A tryptophan on a helix is the most distinctive residue of this site, with methionines, acids and bases lying around it. The target is a putative pyridoxamine 5'-phosphate oxidase domain protein from a Chloroflexota bacterium, and the binder is a nanobody.

Target sequence: MPTLEQLEEQTKVAEELWMTTRRPDGGSASYPLWFVLDGQRLYILAAESSSEVSDVKQDSRVDVAIGAVDSPDRLAMIADVMEEESWVPMMIDLLQKKYAGAHAERMDRTSQAAQSGHVIIKLKPAE

Starting nanobody: QVQLVESGGGSVQAGGSLRLSCAASGSTSRIEIMGWFRQAPGKEREGVAALFTGSGSTYYADSVKGRFTVSLDNAKNTVYLQMNSLKPEDTALYYCAAHAELSDDPDVGGSTTYWGQGTQVTVSA

A model of the two together, with the target as the first chain:
């Protein structure tokens, strides 16, 4: 299991975070998401009506893998849906700047999705 | 559990400077983002600048980048907004905001945003 320091090193070079949630039926689901790292926290953008938002509201325990969904380097984290929408435009701008250039195609998708009722999911390490 | 008190607003001619302050009290150790928003008459509230307490990283809206600087004095739990080269379009009610975790327990989620009451900035041509 990677430490937060190891995750921090990976987030400097990785383009995507894979978040695996726990489903109501006992299964799991994995989502590829763009992210911003600050200290020991990850901030990700998700549609308010999405399965990932409803999953984490029901069960905040998630696993995170950087780069690939099947990565053996996973970290247990706790998800929190930030209810205050005022931070969302800032998050969009930060994601656009982080993923600019070679990732312009993905930037357009994130900008369009965020303008249609999105929220920020904050992740912190579980103990 | 966090209280925010803004100060430093006022009137200034274009090209002038103002420094806003936002003193935070209460459960300040759990604050993860401190930021400044503004709302001009007839317009939606917009984010101006923010500081992430984890790394000290800062964010600025394009309209203020290079003119405004956000900073944090940890000893006083006070965030500042230094506003230089002010323009009439910077006229707005400026709000301080802080996003903080509700609990120190790493296995318990939950956070909220606290808002100040705002301080007026008026920039005349």
């Amino acid at each position: 299991m990677p430490t937060l320091e190891q995750l921090e090193e990976q987030t400097k070079v990785a383009e995507e975070l894979w978040m695996t949630t726990r489903r109501p039926d006992g299964g799991s689901a994995s989502y590829p998401l763009w992210f911003v790292l600050d200290g020991q926290r990850l901030y990700i953008l998700a549609a308010e009506s999405s399965s990932e938002v409803s999953d984490v509201k029901q069960d905040s325990r998630v696993d995170v893998a950087i780069g690939a969904v099947d990565s053996p380097d996973r970290l247990a984290m706790i998800a929190d849906v930030m209810e205050e929408e005022s931070w969302v435009p800032m998050m969009i701008d930060l994601l656009q700047k982080k993923y600019a250039g070679a990732h312009a195609e993905r930037m357009d998708r994130t900008s369009q999705a965020a303008q249609s009722g999105h929220v920020i999911i904050k992740l912190k390490p579980a103990e | 559990q966090v209280q925010l008190v803004e100060s430093g607003g006022g009137s200034v001619q274009a090209g002038g400077s103002l420094r806003l302050s936002c003193a935070a009290s209460g459960s300040t150790s759990r604050i993860e983002i401190m930021g400044w928003f503004r709302q001009a008459p007839g317009k939606e509230r917009e984010g101006v600048a923010a500081l992430f307490t984890g790394s000290g990283s800062t964010y600025y809206a394009d309209s203020v980048k290079g003119r405004f600087t956000v900073s944090l004095d940890n000893a006083k739990n006070t965030v500042y907004l230094q506003m230089n080269s002010l323009k009439p379009e910077d006229t707005a009610l400026y709000y301080c905001a802080a996003h903080a975790e509700l609990s120190d327990d790493p296995d318990v989620g939950g956070s909220t945003t606290y808002w100040g009451q705002g301080t007026q900035v008026t920039v005349s041509a």

Every structure and binding effect described here comes from computation, not experiment. Numbering runs sequentially along each chain and follows no antibody scheme. All edits are to the binder, and each design is compared with its parent, the best design up to that point.

## Design 1

What does E101W, in CDR3, do to the starting nanobody?

Predicted binding is reduced, so the parent stays. E101 forms salt bridges with target R41 and K122. Tryptophan instead lies against target I78, A79, D80, K122 and K124, and binder H99 gains a hydrogen bond to K122. The new packing seems a poor trade, perhaps because a bulky ring suits this charged patch badly.

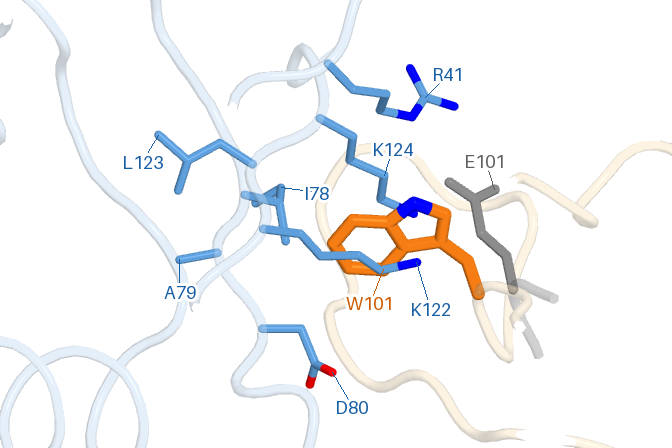
E101W beside target R41, D80, K122 and K124, with the old side chain gray, the new one orange and target residues blue. Each close-up shows one of several predicted models, with close polar atoms joined by dashes; the text follows the consensus of the predictions, so the two can differ.

## Design 2

How does Y59K + A97W + E101D + P106H fare?

It is a far poorer predicted binder and is dropped. In the parent, Y59 rests on target M90 and D93, A97 sits against target W87, and E101 pairs with target R41 and K122, while P106 makes only glancing contact. The new design cannot be placed reliably on the target. Tryptophan may crowd the space that alanine fills, but no single edit can be blamed.

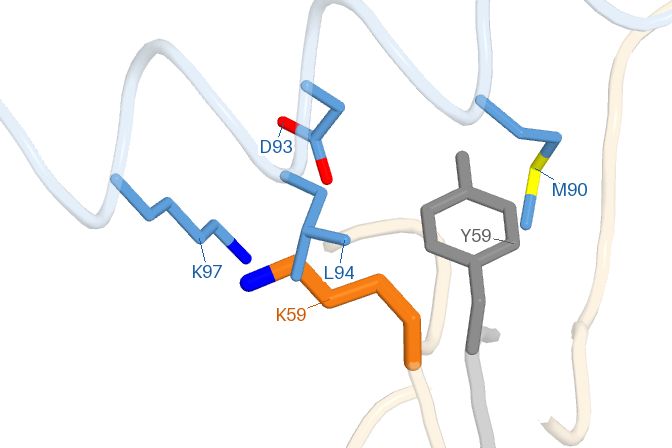
Y59K with target M90, D93, L94 and K97.

## Design 3

What follows from I33V + T53I + Y59F + G109T?

Predicted binding is essentially unchanged, and the parent is kept. V33 still meets target W87 and adds M90. F59 keeps tyrosine's contacts with target M90 and D93 and adds P89, suggesting that the ring matters more than the hydroxyl. Position 53 remains away from the target, and position 109 only grazes it.

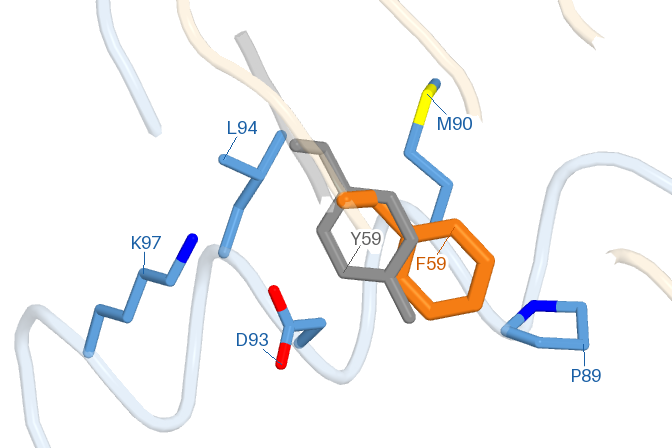
Y59F with target P89, M90 and D93.

## Design 4

What is the effect of T113N, in CDR3?

The design comes out behind in the prediction and is set aside. Like threonine, asparagine touches target E84 and W87 and hydrogen bonds to W87, so its own contacts do not explain the result. Nearby, binder W115 loses its hydrogen bond to E84. Threonine's compact, branched shape may simply fit better.

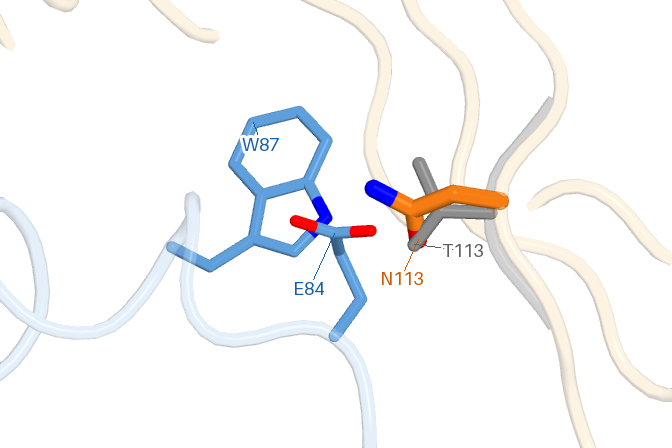
T113N with target E84 and W87.

## Design 5

How does G54K, in CDR2, compare with the parent?

The prediction is about level, so the edit is not kept. Glycine has no lasting contact with the target, and lysine only brushes target D38. A positive charge near an acid can look attractive, but this flexible side chain forms no salt bridge.

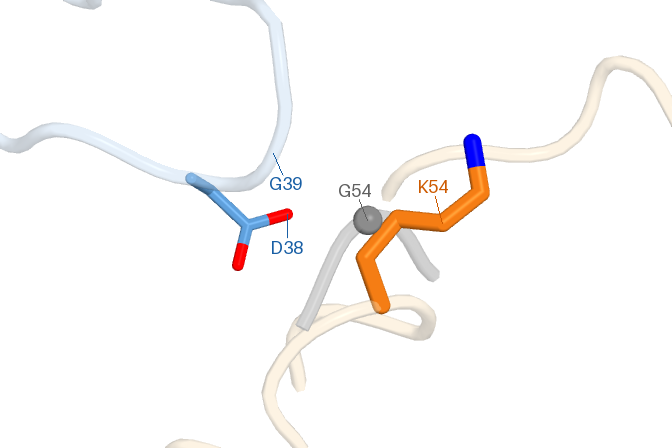
G54K with target D38 and G39.

## Design 6

What happens with E101R + S111L, both in CDR3?

Predicted binding is much weaker, and the parent stands. R101 gives up the salt bridges to target R41 and K122 and hardly meets R41. L111 lies against K122 but cannot make serine's hydrogen bond to target D80. Binder E32 also loses its salt bridge to K122. The combined loss of polar partners on these strands is a plausible cause.

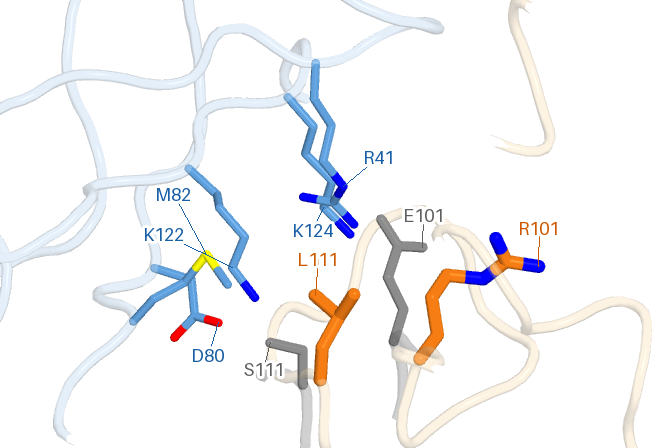
S111L and E101R with target R41, D80, M82, K122 and K124.

## Design 7

Where does A50R, in CDR2, leave the design?

Predicted binding is improved, and this becomes the parent. Alanine scarcely reaches target W87 and M90, whereas arginine packs against both. It forms no salt bridge here, so the gain probably comes from its long side chain filling space over the helix. Binder D62 and K65 also no longer sit near their like charges, target D93 and K97, although binder W115 loses its hydrogen bond to target E84.

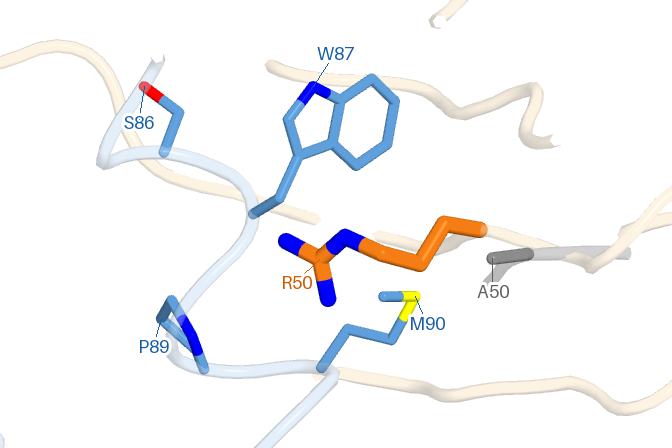
A50R with target S86, W87, P89 and M90.

## Design 8

What does E101K + P106N do to this parent?

Predicted binding holds about steady, and neither edit is carried forward. In this parent E101 forms salt bridges with target R41, K122 and K124, while lysine only skims K124. N106 settles against target E127, and binder V108 loses its backbone hydrogen bond to K124. The contacts do not explain why reversing the charge costs so little, but the result warns against treating E101 as indispensable.

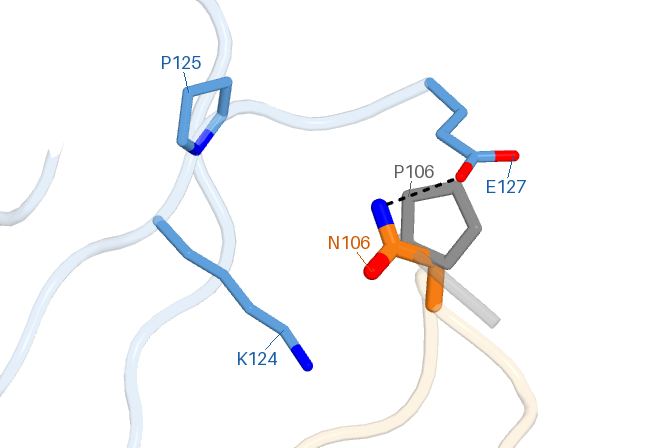
P106N with target K124, P125 and E127.

## Design 9

How does F52N + G54R, both in CDR2, turn out?

This is a better predicted binder and takes over as the parent. F52 lies across target D38, Y43, M90 and L94. The smaller asparagine keeps only D38, but hydrogen bonds to it. R54 rests on target G39, despite the nearby positive charge of target R41. Binder R50 leaves target W87 and forms a salt bridge with D38. Better polar pairing around that acid may outweigh the lost packing, though neither edit is tested alone.

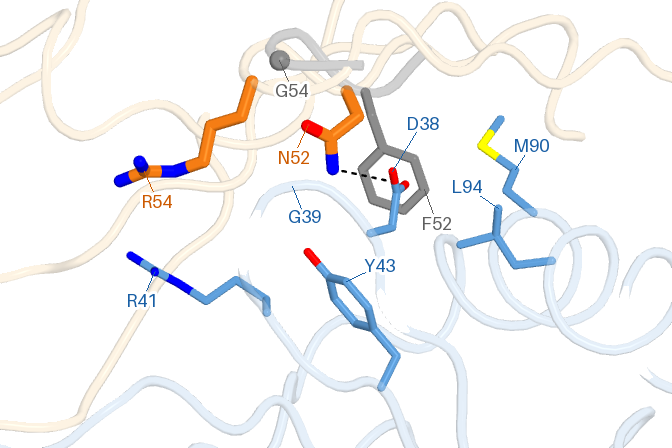
F52N and G54R with target D38, G39, R41, Y43, M90 and L94.

## Design 10

What comes of E32R + M34F + N52M + S57Y, spanning CDR1 and CDR2?

Predicted binding is stronger, and all four edits pass to the new parent. Y57 trades serine's hydrogen bond to target D38 for one to target D93, and lies along target M90, L94 and K97. M52 also gives up a hydrogen bond to D38, but packs against it and target Y43 and M90.

R32 loses glutamate's salt bridges to target R41 and K122. It instead hydrogen bonds to the backbone of target G39 and rests against R41 despite their like charges. Position 34 stays marginal. Binder R50 swaps its D38 salt bridge for contact with target W87 and a hydrogen bond to the backbone of target S86. Fuller coverage of the helix is a likely reason for the gain, but the credit belongs to the set.

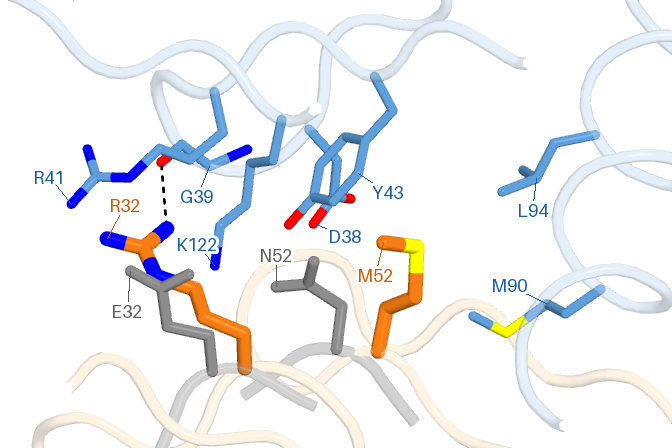
E32R and N52M with target D38, G39, R41, Y43, M90, L94 and K122.

## Design 11

How does R32Y + S55D + Y59D + P106E compare?

It falls far behind in the prediction and is discarded. D55 replaces a hydrogen bond to target D38 with an acid facing an acid. D59 does similarly near target D93, while losing the ring's packing on target P89, M90 and D93. Y32 hydrogen bonds to target R41 instead of the G39 backbone, and E106 touches target A126 and E127. Repulsion and lost helix coverage are the likeliest explanations.

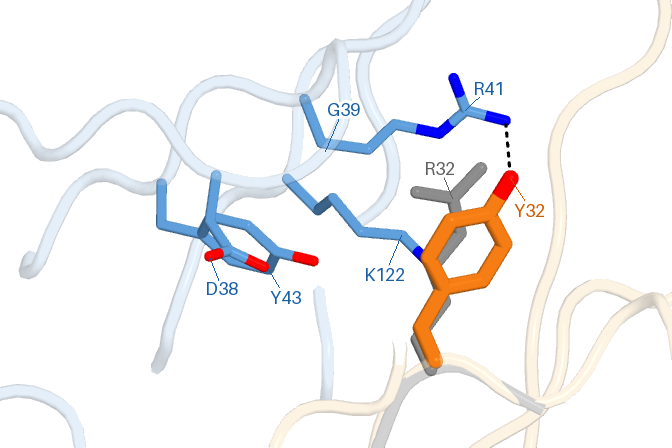
R32Y with target D38, G39 and R41.

## Design 12

What is the effect of D107N, in CDR3?

Predicted binding hardly moves, so the parent remains. Aspartate only brushes target E127, while asparagine removes the charge and hydrogen bonds to that residue's backbone. E127 ends the target chain shown, and a bond at such a potentially mobile edge may be worth little.

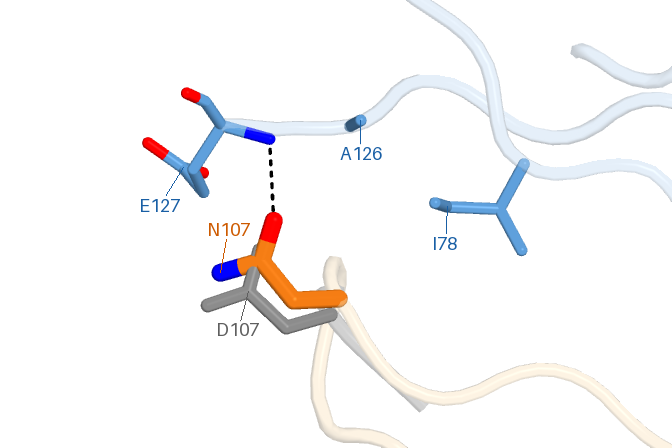
D107N with target I78, A126 and E127.

## Design 13

What happens with Y57F + S111V?

Predicted binding is greatly reduced, and both edits are dropped. Each removes a hydroxyl that hydrogen bonds to a target acid. F57 loses the bond to target D93 and the contacts with M90 and K97, keeping only L94. V111 touches target D80 and M82 but cannot bond to D80, although the backbone of binder G110 now does. Either hydroxyl, or both, may account for the loss.

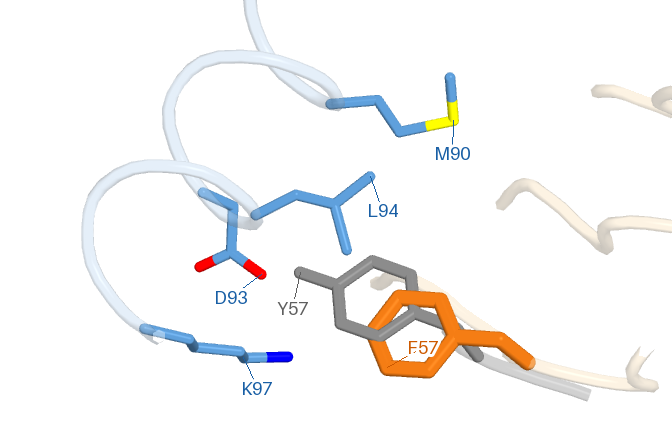
Y57F with target M90, D93, L94 and K97.

## Design 14

What follows from R50H + G109A?

The design is about as good a predicted binder as the parent, which is retained. Histidine still covers target W87 and M90, though it lacks arginine's contact with P89 and hydrogen bond to the S86 backbone. Position 109 remains peripheral. This supports the idea that position 50 mainly needs enough bulk to reach the helix.

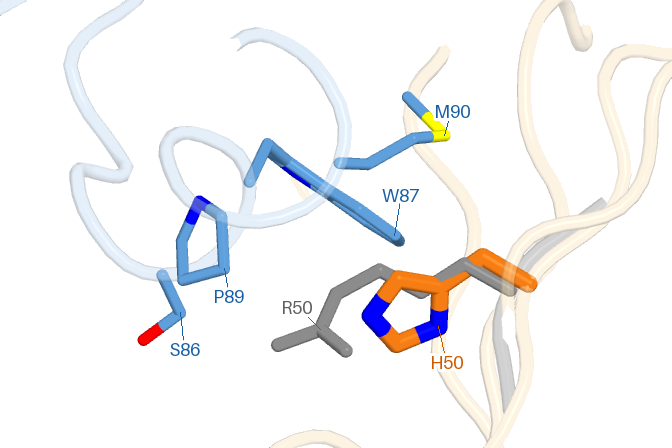
R50H with target S86, W87, P89 and M90.

## Design 15

How does S103D + T113L, both in CDR3, fare?

Predicted binding is weaker, leaving the parent in place. Leucine still touches target E84 and W87 but cannot hydrogen bond to W87. D103 loses serine's faint contact with target K124. Elsewhere, binder A97 parts from W87, Y57 from target K97, and D105 loses its backbone bond to K124. As with asparagine, a larger side chain at 113 may disturb the fit, though S103D could contribute.

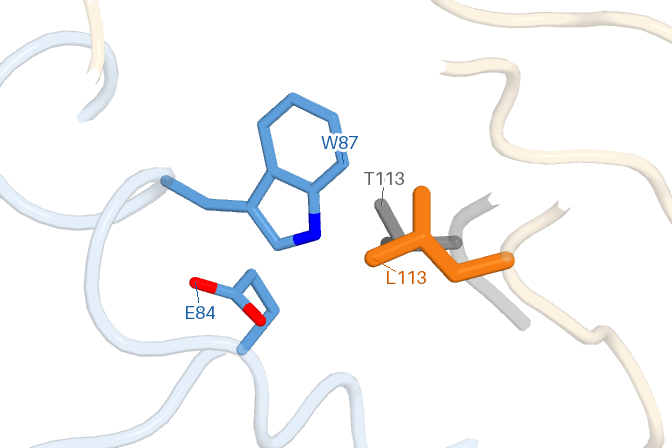
T113L with target E84 and W87.

## Design 16

What does S103P + D105S + G110P + S111G do to CDR3?

The result is a poorer predicted binder and is not kept. Binder positions 105 and 108 lose their backbone hydrogen bonds to target K124, and P106 leaves target E127. P103 makes no lasting contact, P110 only grazes target D80, and G111 bonds to D80 through its backbone instead of a side chain. Prolines restrict a backbone and glycine loosens it, so the loop probably changes shape.

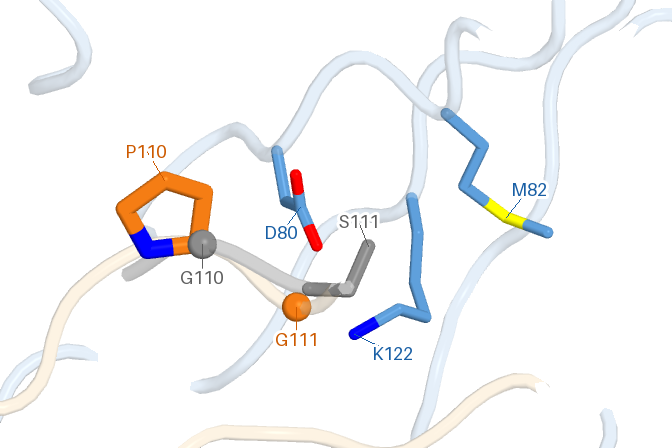
S111G and G110P with target D80, M82 and K122.

## The overall best

Design 10 is the best, and a far better predicted binder than the start, with a confidently modelled interface. Relative to the start it carries E32R + M34F + A50R + F52M + G54R + S57Y.

Final nanobody: QVQLVESGGGSVQAGGSLRLSCAASGSTSRIRIFGWFRQAPGKEREGVARLMTRSGYTYYADSVKGRFTVSLDNAKNTVYLQMNSLKPEDTALYYCAAHAELSDDPDVGGSTTYWGQGTQVTVSA

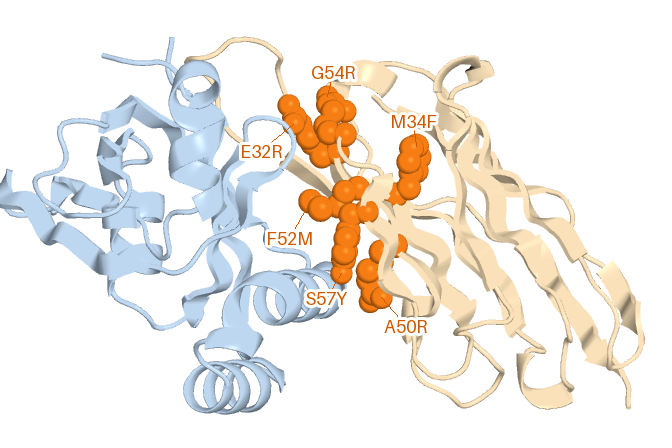
The whole final complex, with the target pale blue, the binder pale orange and side chains that differ from the start as orange spheres.

## What the target wants

The predictions favor a binder that covers the target helix around W87 and M90. Binder I33, F37, A97 and H99 surround W87, and position 50 does better with a side chain long enough to reach both residues, such as arginine or, apparently, histidine. Compact threonine is preferred at 113. Further along the helix, the favored arrangement has methionine at 52, tyrosine at 57 and an aromatic ring at 59, though these choices are only tested alongside other edits.

At the target's acids, the predictions favor hydrogen-bond donors: binder S55 for D38, Y57 for D93 and S111 for D80. They also favor a CDR3 shape that keeps its backbone against target K124. Binder E101 suits target R41 and K122, although one design tolerates lysine there, and the best design has arginines at 32 and 54 against target G39.

The changes to avoid, going by the predictions, are acids facing target D38 and D93, removal of the hydroxyls at binder 57 and 111 together, tryptophan at 101, larger side chains at 113 and wholesale reshaping of CDR3. Extra contacts at the target's chain end are expected to add little.